Side-chain requirements of a minibinder against a red algal glutaredoxin

A site made of tyrosine rings, a proline and a cysteine, bordered by polar and charged side chains, poses a mixed chemical problem. A binder must cover the nonpolar faces of the rings while leaving hydroxyls, backbone groups and charges with either a partner or access to water. The target here, a glutaredoxin from Rhodymeniophycidae, presents such a surface to a minibinder of 79 residues. All structures and effects on binding described below are inferred by computation, not measured.

The target sequence is: MALSFVSTLGRLPLSPLGLGRSSARCAVRPRWFASSASIVDNAITENNVMVFSASYCPYCRQVKSLFNELDVDHTVWELDERADGDDIKGVLLEKTGQRTVPNVFIGGKHVGGCDDTMALYDGGKLLGMVNA

The starting binder sequence is: DRKRELKRAFFDQIARFYRAMGLPVPPLPPPGDLTDEKVEMHFSFYAKQGERLMRRLGASPEAREAFRRMQLDHALVMQ

Predicted structure:
């Protein structure tokens, strides 16, 4: 529900769909995971710079400020302001192994968090990756 | 309760620090229902940033005291 454009407010799909690494345990991965995985994959592929963020997070603010200062177009999803935010975080953890925000993708490739993004910038590689 | 007051005091000291440094106060969350994890995240960021700012710009006794109190309040929250 929160995983689709036409979601019913205040309701989430409760039927589990086992898609986890413990594939023998179907109840481990709920149904919303497949829908959320599609949403995340589309966000990553449709946006050259994709930032999964939390609005309260100063590390997230630092990354967004860097892209703004460099005049780099970037898409930001504030996961704490989305009904499906926790579902998206779960997909990102499964996809990347990263529990934290900011979670940054450039050109469909996982960059990492704030420290990883700053390291690319300090090494002079960030804009090359953005413009690739 | 006491932990909620400590969290509020922690964020108040961040604001005091930036004002004492002559810098704009950053957007800070309402301290109300912040989890210990969120408090730790803010401390991690502002401790590093505060050290960097004081090193680069110098710091008044008021700024140093606000920074010290921020660290104390964080430590009390994490007890």
């Amino acid at each position: 529900m929160a995983l689709s454009f036409v979601s019913t407010l205040g309701r989430l799909p409760l039927s589990p769909l086992g898609l986890g690494r413990s594939s023998a345990r179907c109840a481990v991965r709920p149904r919303w995971f497949a829908s959320s995985a599609s949403i995340v994959d589309n966000a990553i592929t449709e946006n050259n710079v994709m930032v999964f963020s939390a609005s309260y997070c100063p590390y997230c603010r630092q990354v967004k400020s860097l892209f703004n200062e460099l005049d780099v177009d970037h898409t930001v999803w504030e996961l704490d302001e989305r009904a499906d935010g926790d579902d998206i975080k779960g997909v990102l953890l499964e996809k990347t192994g990263q529990r934290t925000v900011p979670n940054v993708f450039i050109g469909g490739k996982h960059v990492g968090g704030c420290d990883d993004t700053m390291a690319l910038y300090d090494g002079g590689k960030l804009l090359g990756m953005v413009n690739a | 309760d006491r932990k909620r007051e400590l969290k509020r005091a922690f964020f108040d000291q961040i604001a005091r620090f930036y004002r004492a440094m002559g810098l704009p106060v950053p957007p800070l969350p309402p301290p109300g229902d912040l989890t210990d994890e969120k408090v730790e995240m803010h401390f991690s960021f502002y401790a590093k940033q505060g050290e960097r700012l004081m090193r680069r710009l110098g710091a008044s006794p008021e700024a140093r005291e606000a920074f010290r109190r921020m660290q104390l309040d964080h430590a009390l929250v994490m007890q």

In the starting model, the binder's second helix lies across the target's loop residues Y56 and C57 and the adjoining helix, which bears P58, Y59, R61 and Q62. A proline-rich binder loop reaches target R61. Each variant is made from the best design so far and compared with it.

The first variant carries M41→F, in the second helix, where the methionine rests against target Y56, C57, P58 and Y59. It underperforms the starting design in silico by a wide margin. No reliable bound arrangement emerges, perhaps because a rigid ring cannot follow a contour that flexible methionine fits.

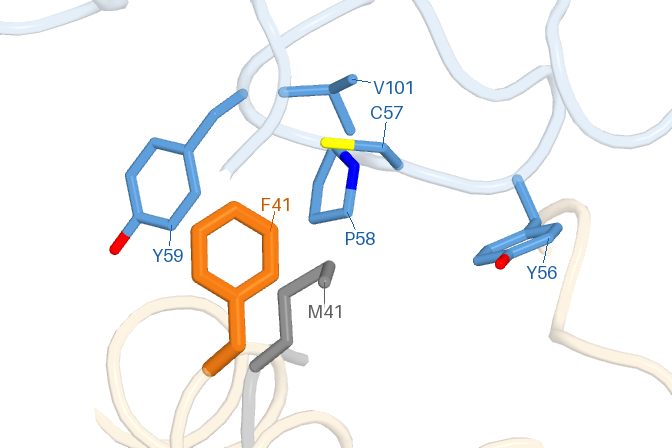
M41→F beside target Y56, C57, P58, Y59 and V101, with the old side chain gray, the new one orange and target residues blue. Only one of the repeated predictions is pictured each time, with dashes for its possible hydrogen bonds; a bond that most other predictions lack is treated as absent in the text.

The next variant combines R8→E and D12→E in the first helix with P29→W in the loop. None of the original residues touches the target consistently. The combination outperforms the start in silico and is carried forward. The new side chains also lack steady contacts, but binder P30 now lies against target Y56. A reshaped loop or a more negative charge could be responsible, and this comparison cannot apportion the credit.

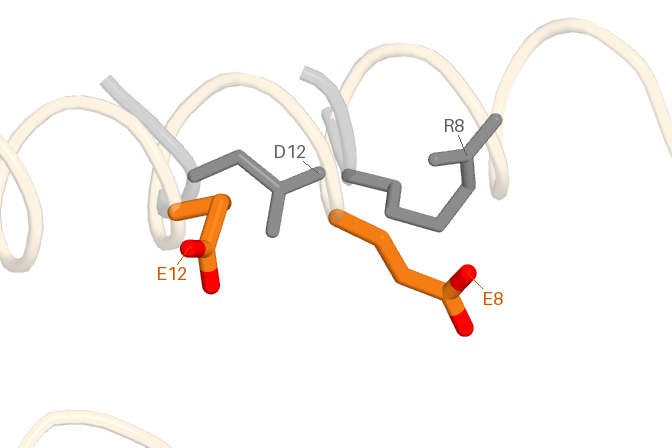
R8→E and D12→E, with no target residue near enough to draw.

L28→I alters a loop residue that has no lasting contact with the target. This variant underperforms in silico and is dropped. The isoleucine only grazes target Y56, while binder H42 loses its hydrogen bond to that tyrosine's backbone. Branching close to the main chain may disturb how the loop sits beside the helix.

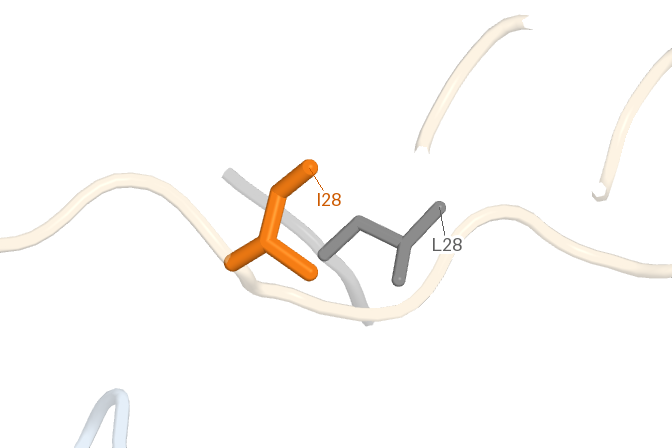
L28→I, with no target residue within drawing range.

P27→E, K38→Y and H42→I are introduced together. In the loop, P27 touches target R61 and hydrogen-bonds to it through the backbone. In the second helix, K38 lies against target Y56, and H42 meets Y56 and P58 while bonding to the Y56 backbone. In silico, the variant underperforms the best design so far. E27 retains only the backbone bond, Y38 still meets Y56, I42 touches only P58, and binder P30 leaves Y56. The thinner interface may explain the decline, though no single mutation can be blamed.

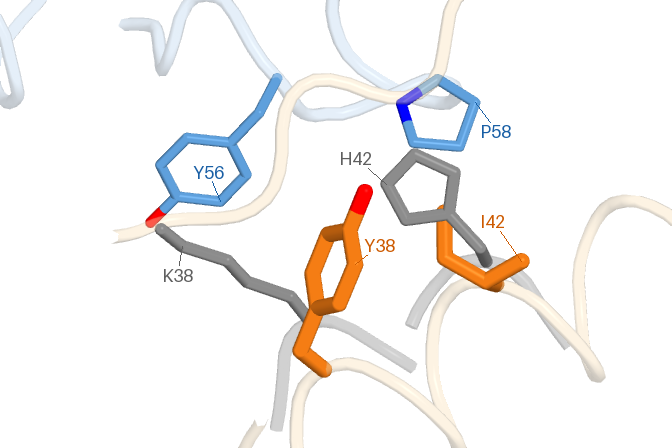
H42→I and K38→Y near target Y56 and P58.

Another combination, P27→K, P30→L and K38→S, replaces the proline beside target R61 and two residues that rest on target Y56. It underperforms severely in silico. The binder cannot be placed with confidence. Removing two prolines may loosen the loop, lysine may repel R61, and serine may be too short to reach Y56, but these possibilities are not separated.

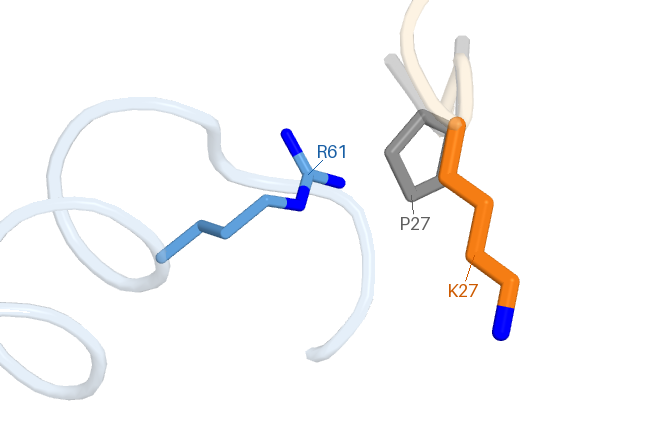
P27→K near target R61, with the variant superimposed on the earlier design's pose.

Y46→E changes a tyrosine of the second helix that sits against target P58. The result greatly underperforms in silico, and no dependable complex is predicted. Aromatic rings pair well with proline, so glutamate plausibly removes useful packing and puts a charge against a nonpolar surface.

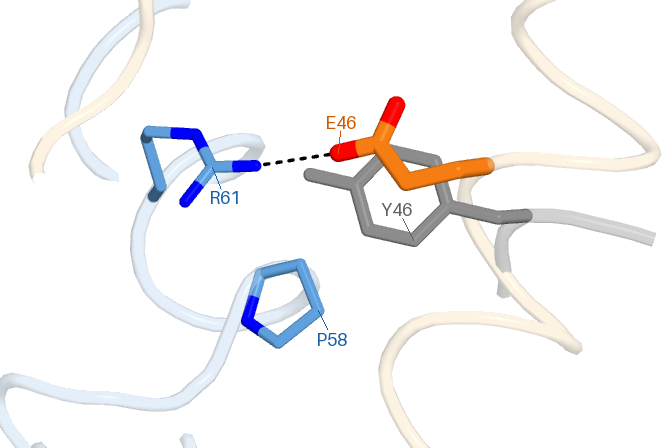
Y46→E beside target P58 and R61.

M41→F is now made in the background containing E8, E12 and W29, where methionine still spans target Y56 through Y59. Here it underperforms heavily in silico. The model again finds no convincing placement, which suggests a local misfit that the changes elsewhere do not relieve.

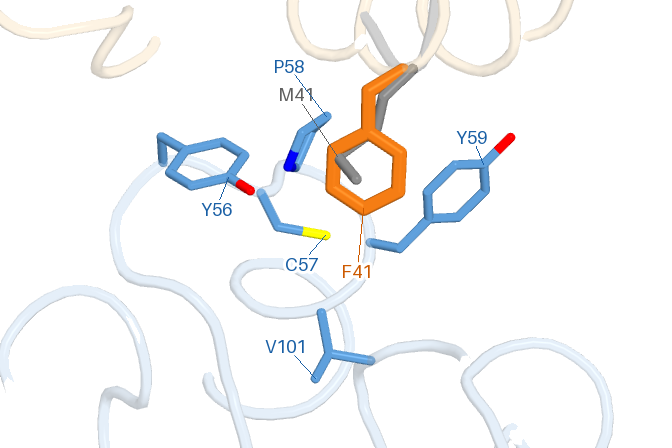
M41→F with target Y56, C57, P58, Y59 and V101, the variant overlaid on the earlier design's pose.

K38→H replaces the lysine lying along target Y56. It outperforms the best design so far in silico and is retained. Histidine keeps the Y56 contact and binder P31 reaches target D80, although binder H42 gives up both its hydrogen bond to Y56 and its contact with P58. A compact ring may suit the tyrosine better than a mobile lysine does, and let the loop settle closer.

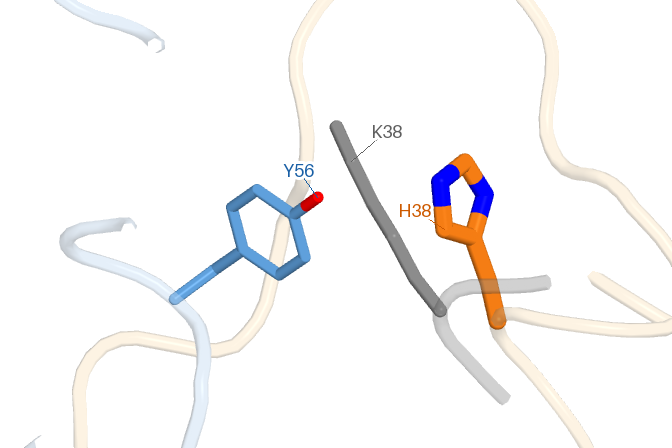
K38→H next to target Y56.

A47→E falls in the second helix, at an alanine with no regular target partner. In silico, it performs about on a par with its parent, and alanine stays. The glutamate finds no partner either, consistent with a position outside the interface.

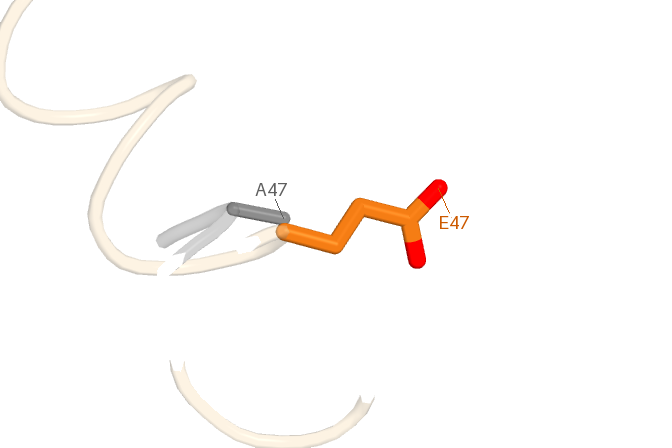
A47→E, with no target residue close enough to show.

W29→P restores the original loop proline in place of a tryptophan that now just brushes target Y56. The variant underperforms in silico by a large margin. Proline settles against Y56, and binder H42 recovers its hydrogen bond and its P58 contact. However, binder H38 loses Y56, and P31 loses both Y56 and D80. Tryptophan therefore seems to act indirectly, by positioning its neighbours.

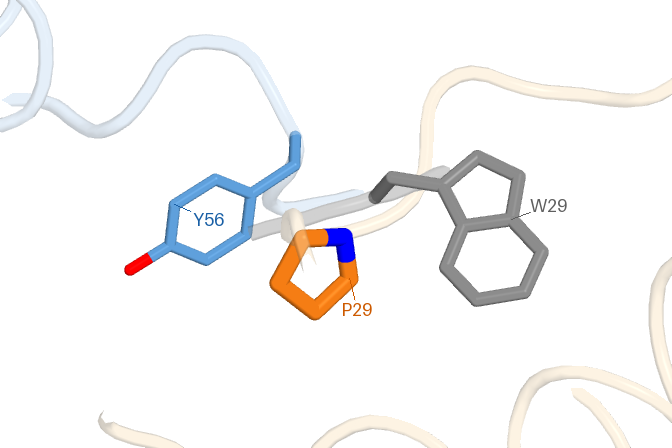
W29→P beside target Y56.

E12→D, W29→P and H38→K return three positions to their starting residues. E12 has no steady target contact, W29 skims target Y56, and H38 rests against it. This variant underperforms in silico. P29 and K38 both meet Y56 and H42 regains its earlier interactions, but P30 and P31 part from Y56, and P31 from D80. The penalty is milder than for W29→P alone, suggesting that the cost of proline depends on the surrounding sequence.

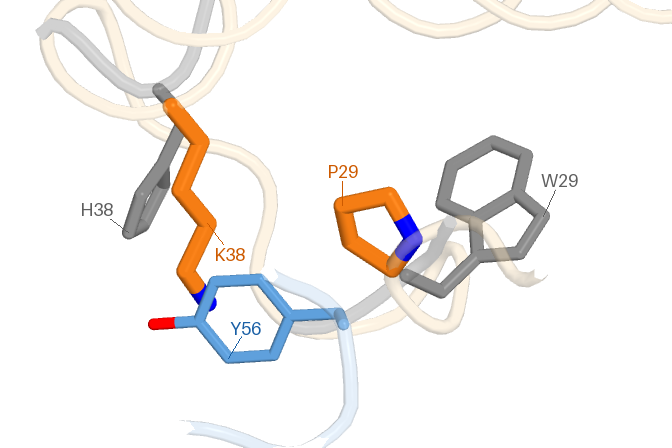
H38→K and W29→P around target Y56.

W29→P is next joined by H38→Q and S44→T. Besides the two residues near target Y56, this changes a serine of the second helix that hydrogen-bonds to target Y59. The set markedly underperforms in silico. Q38 lies against Y56, but P29 hardly reaches it, and T44 grazes Y59 without a hydrogen bond. P30 and P31 again lose their contacts as H42 recovers its own. The proline could account for much of the loss, leaving the effect of threonine uncertain.

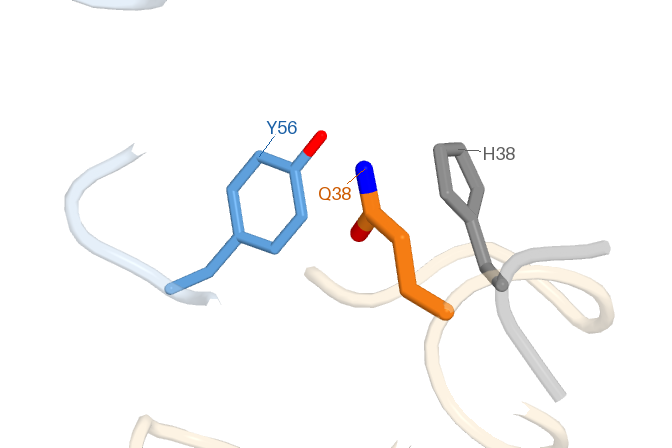
H38→Q beside target Y56.

M41→Y places a phenol where methionine covers target Y56, C57, P58 and Y59. In silico it underperforms by a long way. The tyrosine touches target Y56, C57 and V101 and hydrogen-bonds to the V101 backbone, while binder E37 forms a salt bridge with target K89 and S44 presses against Y59. Yet position 41 no longer covers P58 or Y59, P31 leaves Y56 and D80, and binder F45 leaves target Q62. Together with the phenylalanine results, this suggests that an aromatic ring fits poorly here, whatever polar bonds it brings.

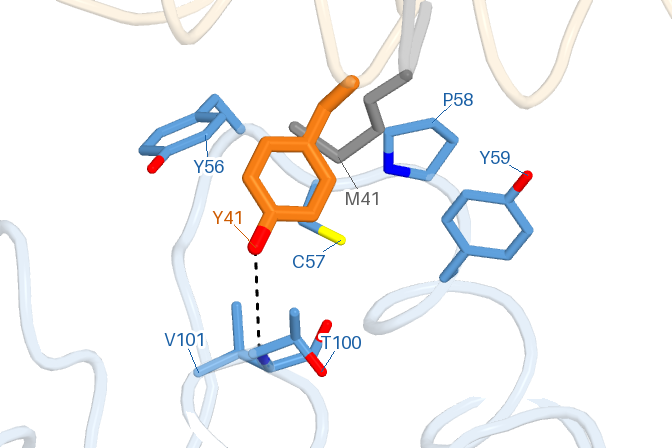
M41→Y among target Y56, C57, P58, Y59, T100 and V101.

W29→G removes the loop side chain that lightly touches target Y56. It strongly underperforms the best design so far in silico. Glycine makes no lasting contact, P31 loses target D80 and F45 loses target Q62, although H42 regains its hydrogen bond and P58 contact. Since both flexible glycine and rigid proline fall short, the bulk of tryptophan probably helps to shape the loop.

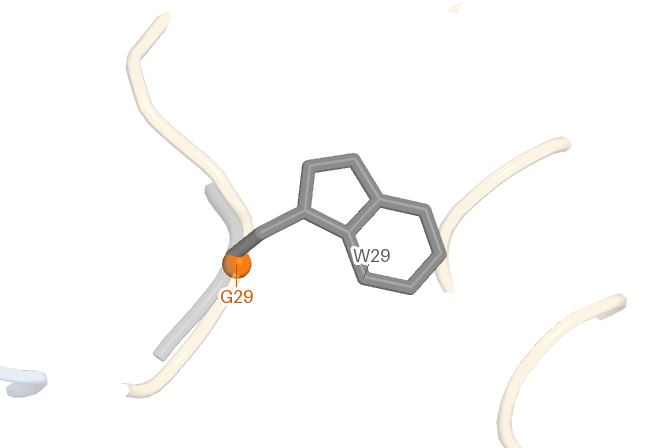
W29→G, with the old binder superimposed on the new pose and no target residue near enough to draw.

H38→Q, H42→Y and S44→Y all lie in the second helix, where both histidines contact target Y56 and the serine bonds to target Y59. The variant underperforms sharply in silico. The binder shifts, with Q38 hydrogen-bonding to Y56 and Y42 to its backbone. Both lie against Y56, as does W29, and Y42 also meets P58. Meanwhile Y44 scarcely reaches Y59, and P30 and P31 lose their contacts. The new bonds apparently fail to repay the rearrangement.

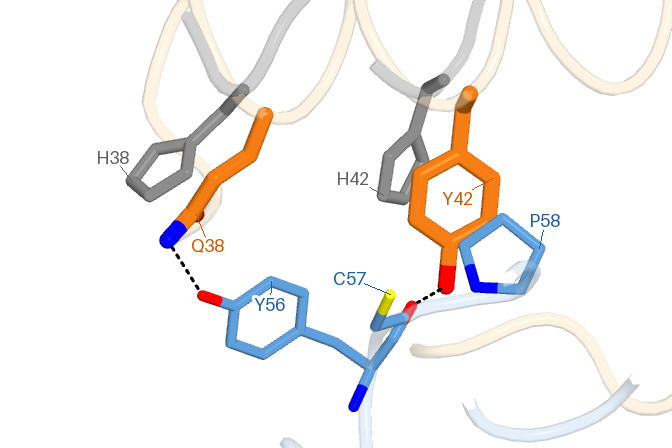
H42→Y and H38→Q with target Y56, C57 and P58.

H42→I is then made alone, at a histidine resting against target Y56. It underperforms drastically in silico, yielding no trustworthy pose. Isoleucine lacks the flat ring and polar nitrogens of histidine, either of which may matter here. The earlier combination containing I42 did retain a pose, so the severity seems to depend on context.

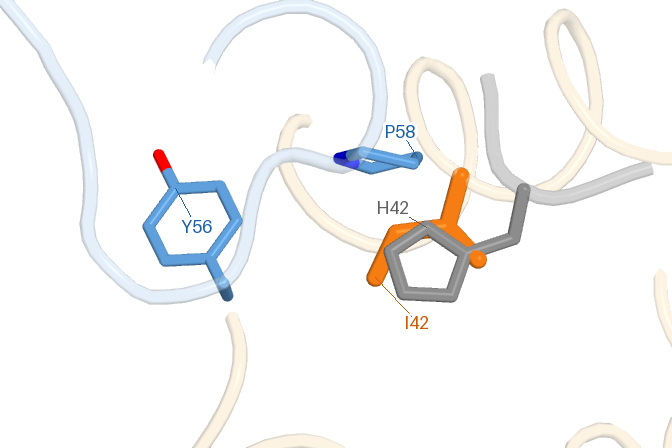
H42→I near target Y56 and P58.

A15→E changes an alanine of the first helix that makes no consistent target contact. In silico, this variant outperforms the best design so far and replaces it. The glutamate has no steady contact either, but binder H42 regains its hydrogen bond to the backbone of target Y56. The contacts do not explain how this happens. Because A47→E makes little difference, a local effect seems likelier than a general benefit of negative charge.

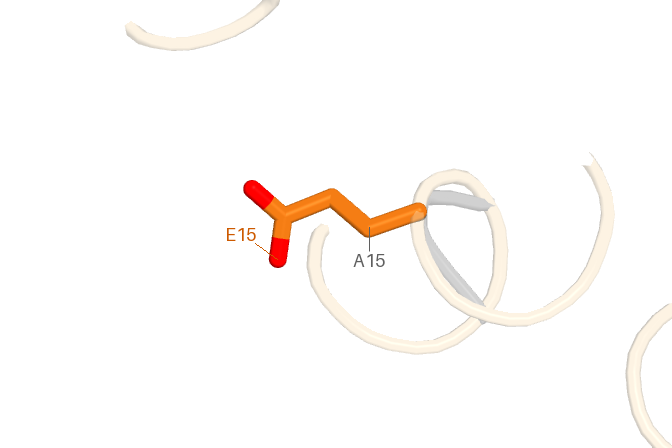
A15→E, with no target residue close enough to appear.

The best design overall thus carries R8→E, D12→E, A15→E, P29→W and K38→H. It far outperforms the start in silico, and its interface is predicted with confidence.

Its sequence is: DRKRELKEAFFEQIERFYRAMGLPVPPLWPPGDLTDEHVEMHFSFYAKQGERLMRRLGASPEAREAFRRMQLDHALVMQ

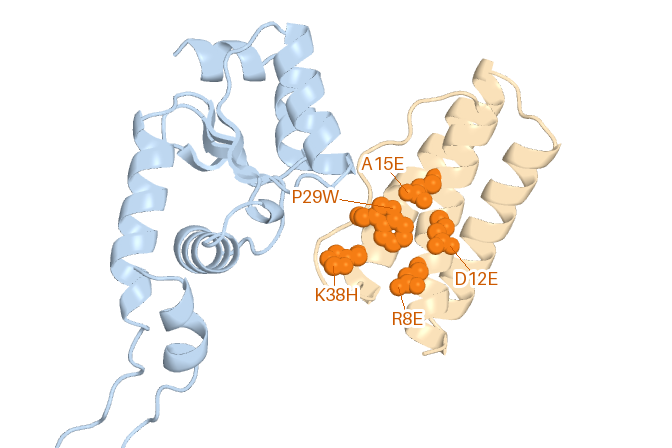
The whole final complex, with the target pale blue, the binder pale orange and side chains that differ from the start as orange spheres.

The predictions favor a binder that closely covers the target from Y56 to Y59. Its second helix supplies a flexible methionine at 41 across that stretch, histidines at 38 and 42 against Y56, and a small hydroxyl-bearing residue at 44 to bond with Y59, although serine is never varied alone. Aromatic F45 and Y46 cover target P58, with the unvaried F45 also reaching Y59 and Q62. In the binder loop, the favored arrangement has P27 against target R61, P30 and P31 against Y56, and P31 against D80, apparently supported by tryptophan at 29. Away from the interface, glutamate is favored at 15.

The predictions disfavor aromatic rings at binder position 41, glutamate at 46, isoleucine at 28 or 42, and proline or glycine at 29. They also weigh against acquiring hydrogen bonds or salt bridges at the expense of the existing fit of the helix and loop.